Q: The target is a predicted amidohydrolase from Gammaproteobacteria.

Target sequence: MESGKIRFALAQHKAIKGNIKENLNRHKQFCSKAAQLGADIITFPELSLTGYEPSLLNDLAIDMSSTHVHELSQFAVSNSIVVIAGCPIKSGQSKPYIGAIICHPSGEVDFYSKQYLHQGESEFCVAGSVNYFFNVNKIKIALAVCADFTEPRHQSDAFTEKAVVYLVSALISKEGFSQDSALLSRIAIKIRTPVLLSNFLGKTGDWDTAGKCSVWDKEGNAVVQGSPSEEGLTLCTIENDIIYDINFQPID

Starting nanobody, numbered sequentially like the target: DVQLVESGGGLVQPGGSLRLSCAASGFTSSNNIMGWFRQAPGKEREFIGAIKRLYSILYYAISERGRFTISRDNSKNTLYLQMNSLRPEDTAVYYCAASERRIAMAPFPEEYEYWGQGTLVTVSS

Here is the predicted structure of the unmutated complex.
Amino acid sequence: MESGKIRFALAQHKAIKGNIKENLNRHKQFCSKAAQLGADIITFPELSLTGYEPSLLNDLAIDMSSTHVHELSQFAVSNSIVVIAGCPIKSGQSKPYIGAIICHPSGEVDFYSKQYLHQGESEFCVAGSVNYFFNVNKIKIALAVCADFTEPRHQSDAFTEKAVVYLVSALISKEGFSQDSALLSRIAIKIRTPVLLSNFLGKTGDWDTAGKCSVWDKEGNAVVQGSPSEEGLTLCTIENDIIYDINFQPID
Amino acid sequence: DVQLVESGGGLVQPGGSLRLSCAASGFTSSNNIMGWFRQAPGKEREFIGAIKRLYSILYYAISERGRFTISRDNSKNTLYLQMNSLRPEDTAVYYCAASERRIAMAPFPEEYEYWGQGTLVTVSS
């Protein structure tokens, strides 16, 4: 089993509806705190920069030239941390993608587009068609956005590519958390890989979200879970399939 | 100037295998991406996969997982496509593409600055 050492920060924040500028300022605070806590990578929930606002996706969609992308990139560069944030992304079609923006400490920036849409989302966005894998400290990470994790093919592709971590940015409601938590645990067992969840806190769209950013080990045990009520970071270090230095740090 | 030279195409029977190579020269930045596309007669170019040198970032089109494997030898600036279990519908011209610019949308051909001339793969009994 090949492994390096990597420390994750899994953010749970309360998004402000459609306000990329204010959400971005909050992301800056989270990124600074994650760096102070020694994180190599911080990940935010699905659509973290906008909140979950399907009717606004097209109006809020960005591309690589956006000043918001530049600002996120500066958070990654100045803090020497990988930053993953959510935003709708222009597709060149009439509807945008639900995107993840991956900012590396080198200044490199990538987009990932959610491949599997939740029921009803196709009215507002289009699906991506490409898996995304990247390395941090020689550790291969598979990225999933919400409904991506419910798809067996998305899960098995991570296993086939020998990802060491299955990293999920999602919206999971309080009502749905028990079910989705059980599924994420089963996925970790199925693909023999830790599963890490970044989830919203508070209300976004019509959802009352669970917080509880969580980590499941490859045996499906939940080894750490964030607050159901406080914004903050769930932290863990992964080295040689061992998960340690776990806690939750509130961010006021 | 960046040049891309594909090789390894040819005629193969169904169920067979081929390995395509794309030798790159002239990169001025270590921050570059190389990828494979294919184009069947009368169809648009179809993305297969790509690898960014930095962080070894890997993109794969879902439809080709399991049969096709993309790899890159950075010391030779050479991109490879291993194709197994070939079918007649895999018949196409296979193109190598590259860019030294930041790419947001790896599956989109318009993101790529440089293209090879292509290598024909014919799968026929």

A: All structures and effects on binding here are computed, with none tested by experiment.

Q: What does K52N, in the binder's CDR2, do?

A: It gives a predicted loss. K52 forms salt bridges with target E108 and D110, which neutral asparagine cannot replace. That probably explains the cost, though the mutant cannot be placed reliably on the target.

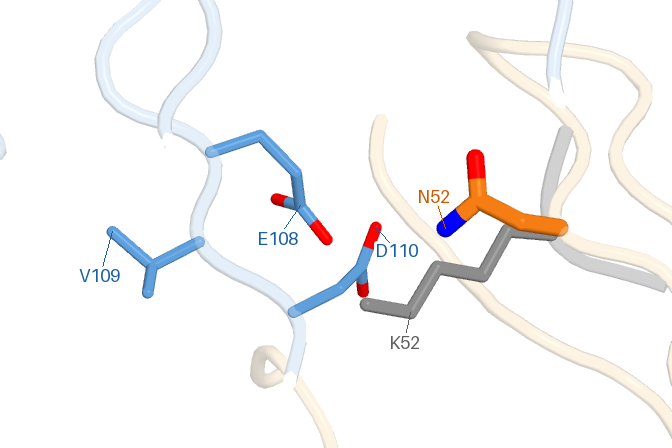
K52N overlaid on the earlier pose, with the old side chain gray, the new one orange, and target E108, V109 and D110 blue. Each close-up shows one of several predicted models, with close polar atoms joined by dashes; a bond that most other predictions lack is treated as absent in the text.

Q: And Y55R, in the same loop?

A: This is also a predicted loss. Y55 rests against target H104 and S106 and hydrogen-bonds to S106. The mutant's binding mode is uncertain, but flexible arginine may substitute poorly for the flat ring.

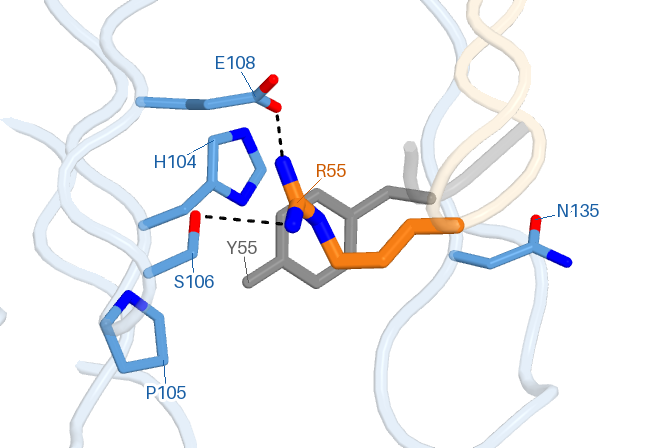
Y55R beside target H104, S106 and N135.

Q: What about I57N, also in CDR2?

A: A predicted gain makes this mutant the working design. Isoleucine only lies against target H104, D110 and Y132, whereas asparagine hydrogen-bonds to H104 and D110 and touches F134. A polar group seems to suit these polar neighbours.

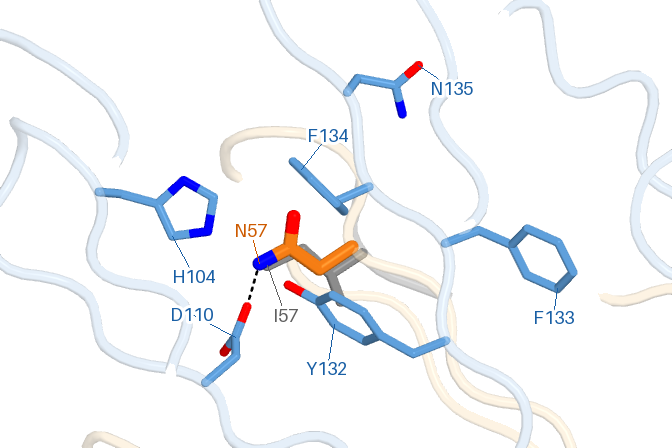
I57N among target H104, D110, Y132 and F134.

Q: How does Y59P fare, two residues along?

A: The predicted loss is large. Y59 hydrogen-bonds to target D110 and contacts V130 and Y132. No dependable complex emerges with proline, which removes the ring and may distort the binder's backbone where it pairs with a target strand.

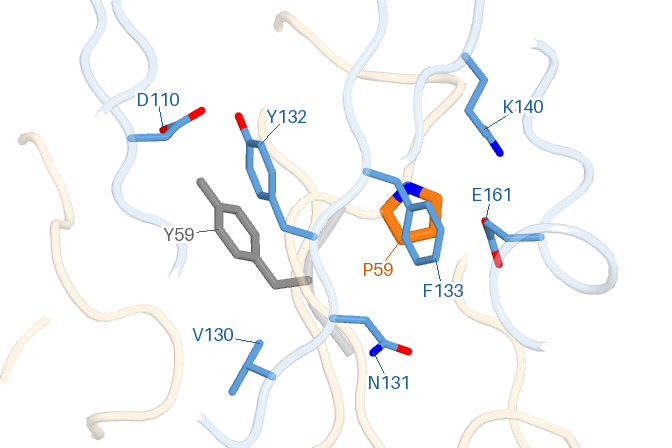
Y59P overlaid on the earlier pose, near target D110, V130 and Y132.

Q: What happens with K52D?

A: It brings a large predicted loss. The mutant's placement is unresolved, but aspartate would put a negative charge where lysine pairs with target E108 and D110, plausibly turning attraction into repulsion.

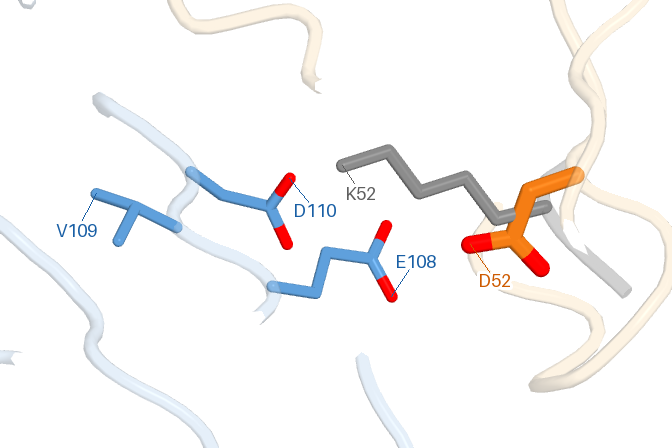
K52D beside target E108, V109 and D110.

Q: And L58G, in CDR2?

A: The result is a predicted loss. L58 meets target F133 through both backbone hydrogen bonding and side-chain packing. Glycine gives up the side chain and may loosen the backbone, although the model is too uncertain to show this.

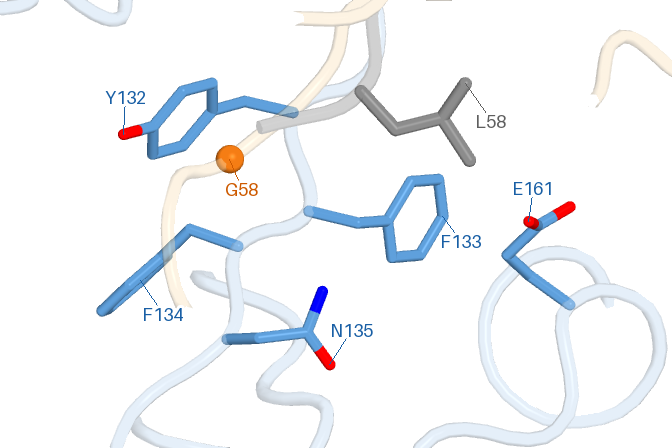
L58G overlaid on the earlier pose, near target F133 and E161.

Q: Over in CDR3, what does F108R do?

A: It yields a large predicted gain and joins I57N in the working design. F108 has no stable partner, while arginine hydrogen-bonds to the backbone of target K90. Its long, polar side chain appears well suited to reaching that loop. Nearby shifts may contribute: binder R102 gains backbone pairing with target V109, and binder I103 replaces A104 against target M64.

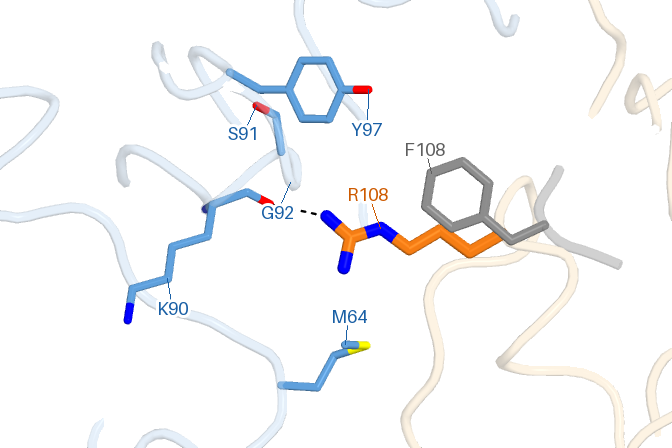
F108R near target K90, S91, G92 and Y97.

Q: What about N57F, in CDR2?

A: A large predicted loss follows. Phenylalanine still touches target H104, D110 and F134, but asparagine's hydrogen bonds are gone. A bulky, nonpolar ring probably fits badly beside the charged aspartate.

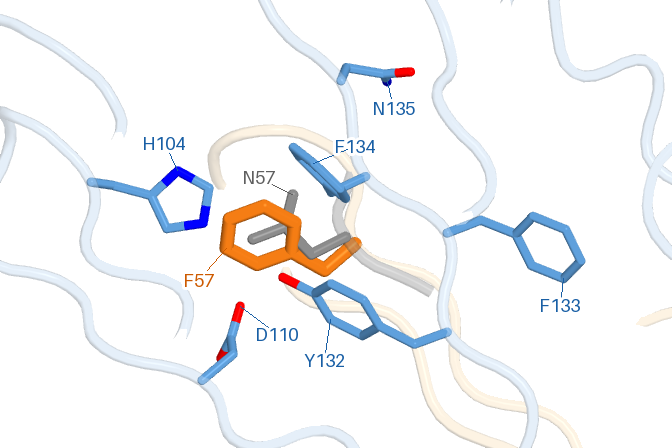
N57F among target H104, D110 and F134.

Q: How does K52E compare with the working design?

A: It shows a large predicted loss. No trustworthy pose is found, but glutamate cannot reproduce the salt bridges to target E108 and D110. Both acids cost more than asparagine does, suggesting that charge is what matters here.

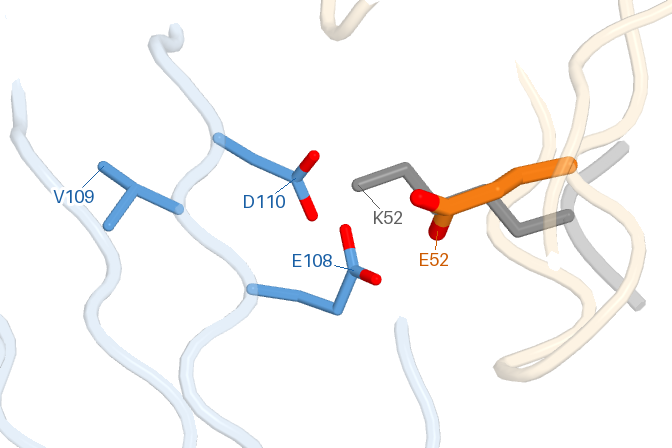
K52E beside target E108, V109 and D110.

Q: And R101Q, in CDR3?

A: Here too the predicted loss is large. R101 only grazes target E108, and glutamine holds no lasting contact, so direct contacts hardly explain the size. Removing positive charge near an acidic patch may matter, as may the lost hydrogen bond between binder N57 and target H104.

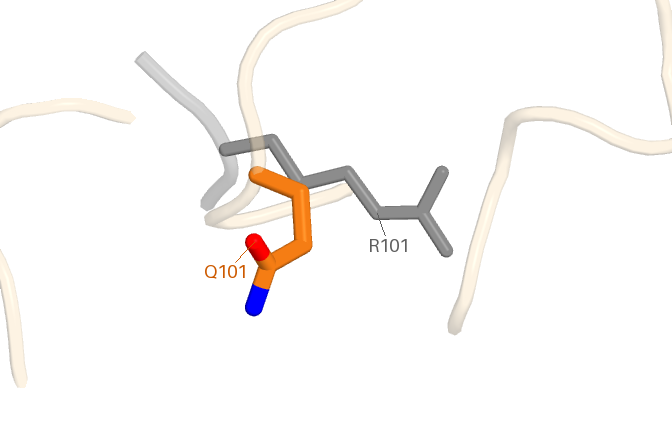
R101Q, with no target residue close enough to draw.

Q: What does the CDR3 pair R102Y/M105F do?

A: Together they cause a large predicted loss. Y102 hydrogen-bonds to the backbone of target V109, but lacks R102's backbone-to-backbone pairing there and its contact with target G107. F105 keeps methionine's contacts with target I89, Y97 and F111 but loses M64. Rigid rings may fit less well than flexible chains, though neither edit can be blamed alone.

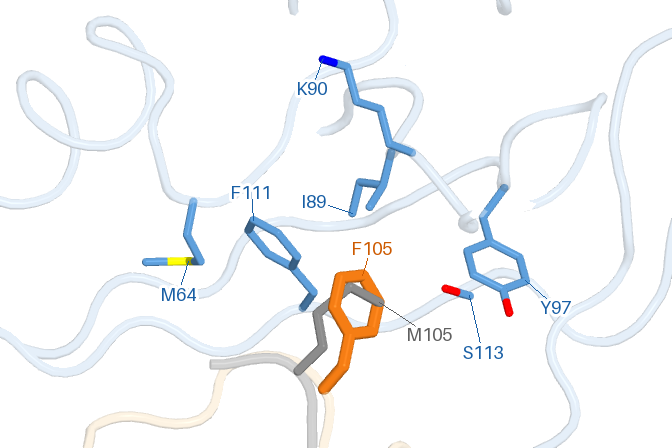
M105F near target M64, I89, Y97 and F111.

Q: And A104W/E111W, in the same loop?

A: Predicted binding is essentially unchanged, so the pair is not kept. Binder residue 104 only skims target M64, V109 and F111 as either alanine or tryptophan, and binder residue 111 touches target M64 either way. The added bulk appears to find little to grip.

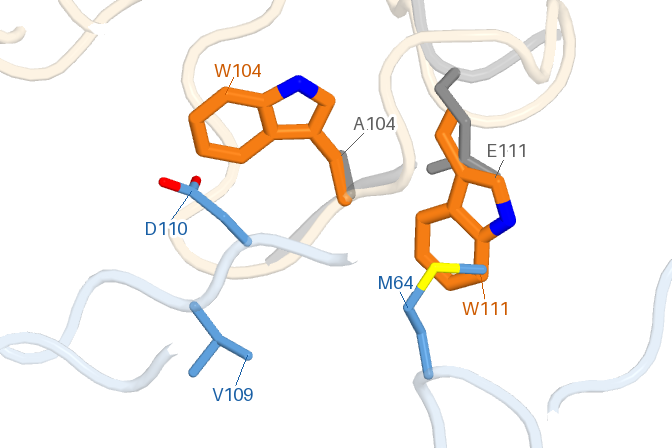
A104W/E111W near target M64, V109 and D110.

Q: Back in CDR2, what about N57T?

A: This is a predicted gain, and threonine enters the working design. It keeps the hydrogen bond to target D110, drops the one to H104, and leans on Y132 instead of F134. Binder K52 gains a hydrogen bond to the backbone of target V109, while binder N31 and Y59 lose theirs to target E108 and D110, respectively. Threonine's hydroxyl and methyl groups may suit a small site that is part polar, part aromatic.

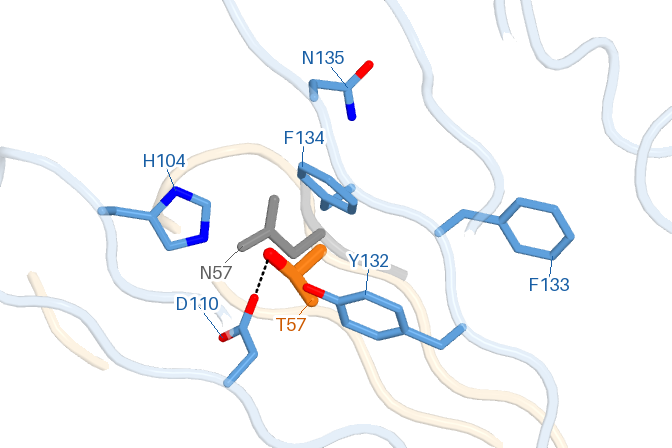
N57T among target H104, D110, Y132 and F134.

Q: What does I103V do in CDR3?

A: The prediction stays about level, and isoleucine remains. I103 merely brushes target M64, and valine is similarly marginal at target E108 and V109, so there seems to be little packing at stake.

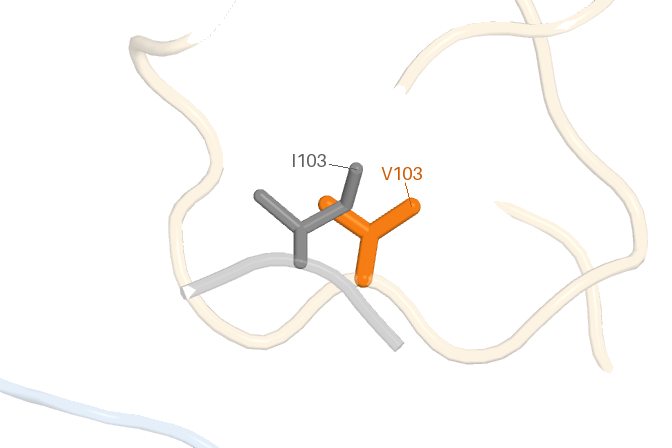
I103V, with no target residue within drawing range.

Q: How about I103M/P107E, both in CDR3?

A: The pair earns a predicted gain, and both edits are carried forward. M103 stays at the fringe of target M64 and V109, while E107 sits against target V130 as proline does. These contacts do not explain the gain, and neither edit is tested alone.

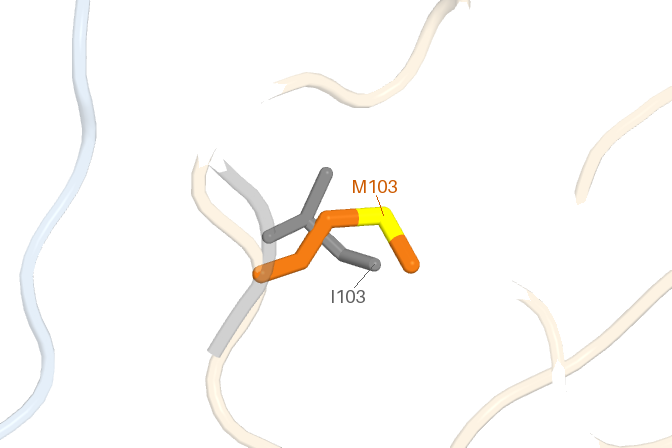
I103M, with no target residue near enough to show.

Q: And L58I/Y59M, in CDR2?

A: They produce a predicted loss. I58 retains backbone pairing with target F133 but loses leucine's packing there. M59 still contacts target V130 and Y132, but lacks tyrosine's hydrogen bond to the backbone of target F111. Either edit could be responsible.

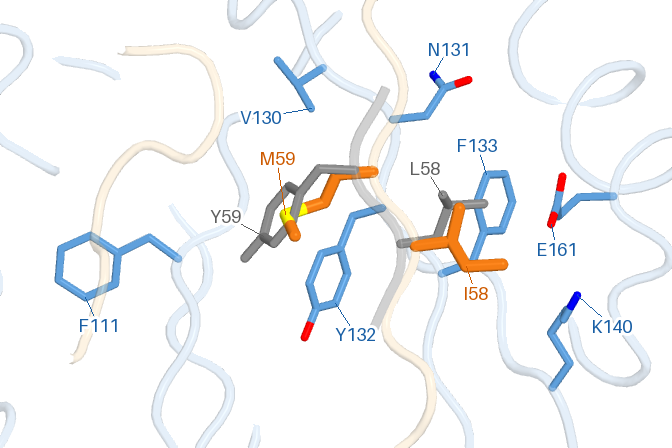
L58I/Y59M near target F111, V130, Y132 and F133.

Q: What does T57N do in this background?

A: It leads to a large predicted loss, so threonine stays. In the working design, T57 rests on target Y132, now without a bond to D110. Asparagine bonds to D110 and shifts to F134, while binder Y59 switches its hydrogen bond from the backbone of target F111 to D110. Threonine's advantage may therefore lie in packing and in how its neighbours settle.

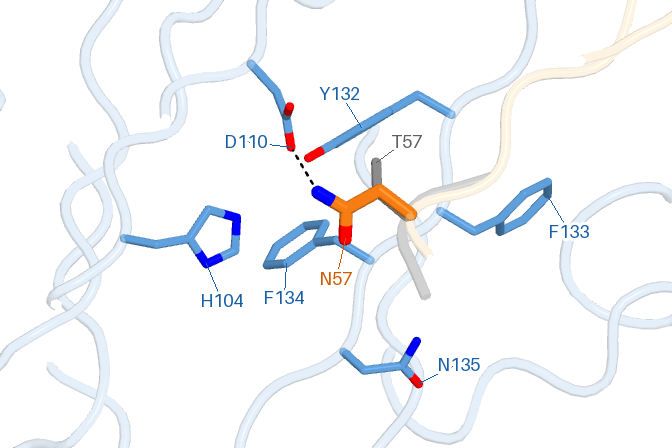
T57N among target D110, Y132 and F134.

Q: Which design ranks best overall?

A: The one carrying I57T/I103M/P107E/F108R, with a large predicted gain over the start and a confidently modelled interface.

Its sequence: DVQLVESGGGLVQPGGSLRLSCAASGFTSSNNIMGWFRQAPGKEREFIGAIKRLYSTLYYAISERGRFTISRDNSKNTLYLQMNSLRPEDTAVYYCAASERRMAMAERPEEYEYWGQGTLVTVSS

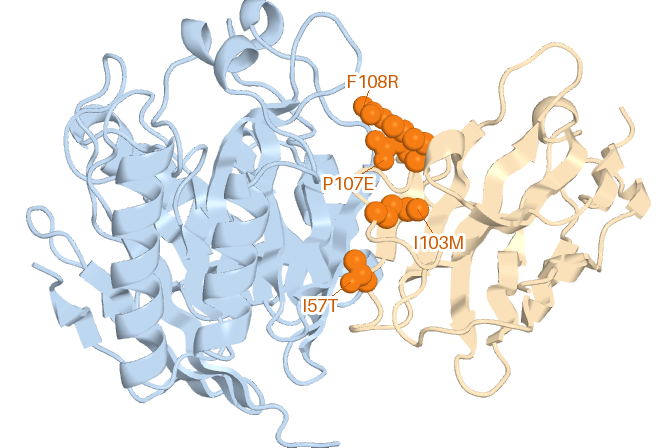
The final complex, with the target pale blue, the binder pale orange and side chains that differ from the start as orange spheres.

Q: What does this target want from a binder?

A: The predictions favor backbone pairing along target S129 to N135, supplied by binder Y55, L58, Y60 and I62. Around that pairing they favor a positive K52 facing target E108 and D110, tyrosines at 55 and 59, leucine at 58, and a small polar residue at 57, where threonine does best of those tried.

In CDR3, they favor arginine at 108 reaching the target backbone around K90 and S91, and keeping binder R101. They also prefer binder R102 and M105, which lie against target M64, V109, I89 and Y97, to the aromatic pair tried. Binder M103 and E107 are supported only together.

The changes to avoid, by these predictions, are an acid or asparagine at 52, arginine at 55, a bulky ring at 57, and glycine at 58 or proline at 59 within the paired strand.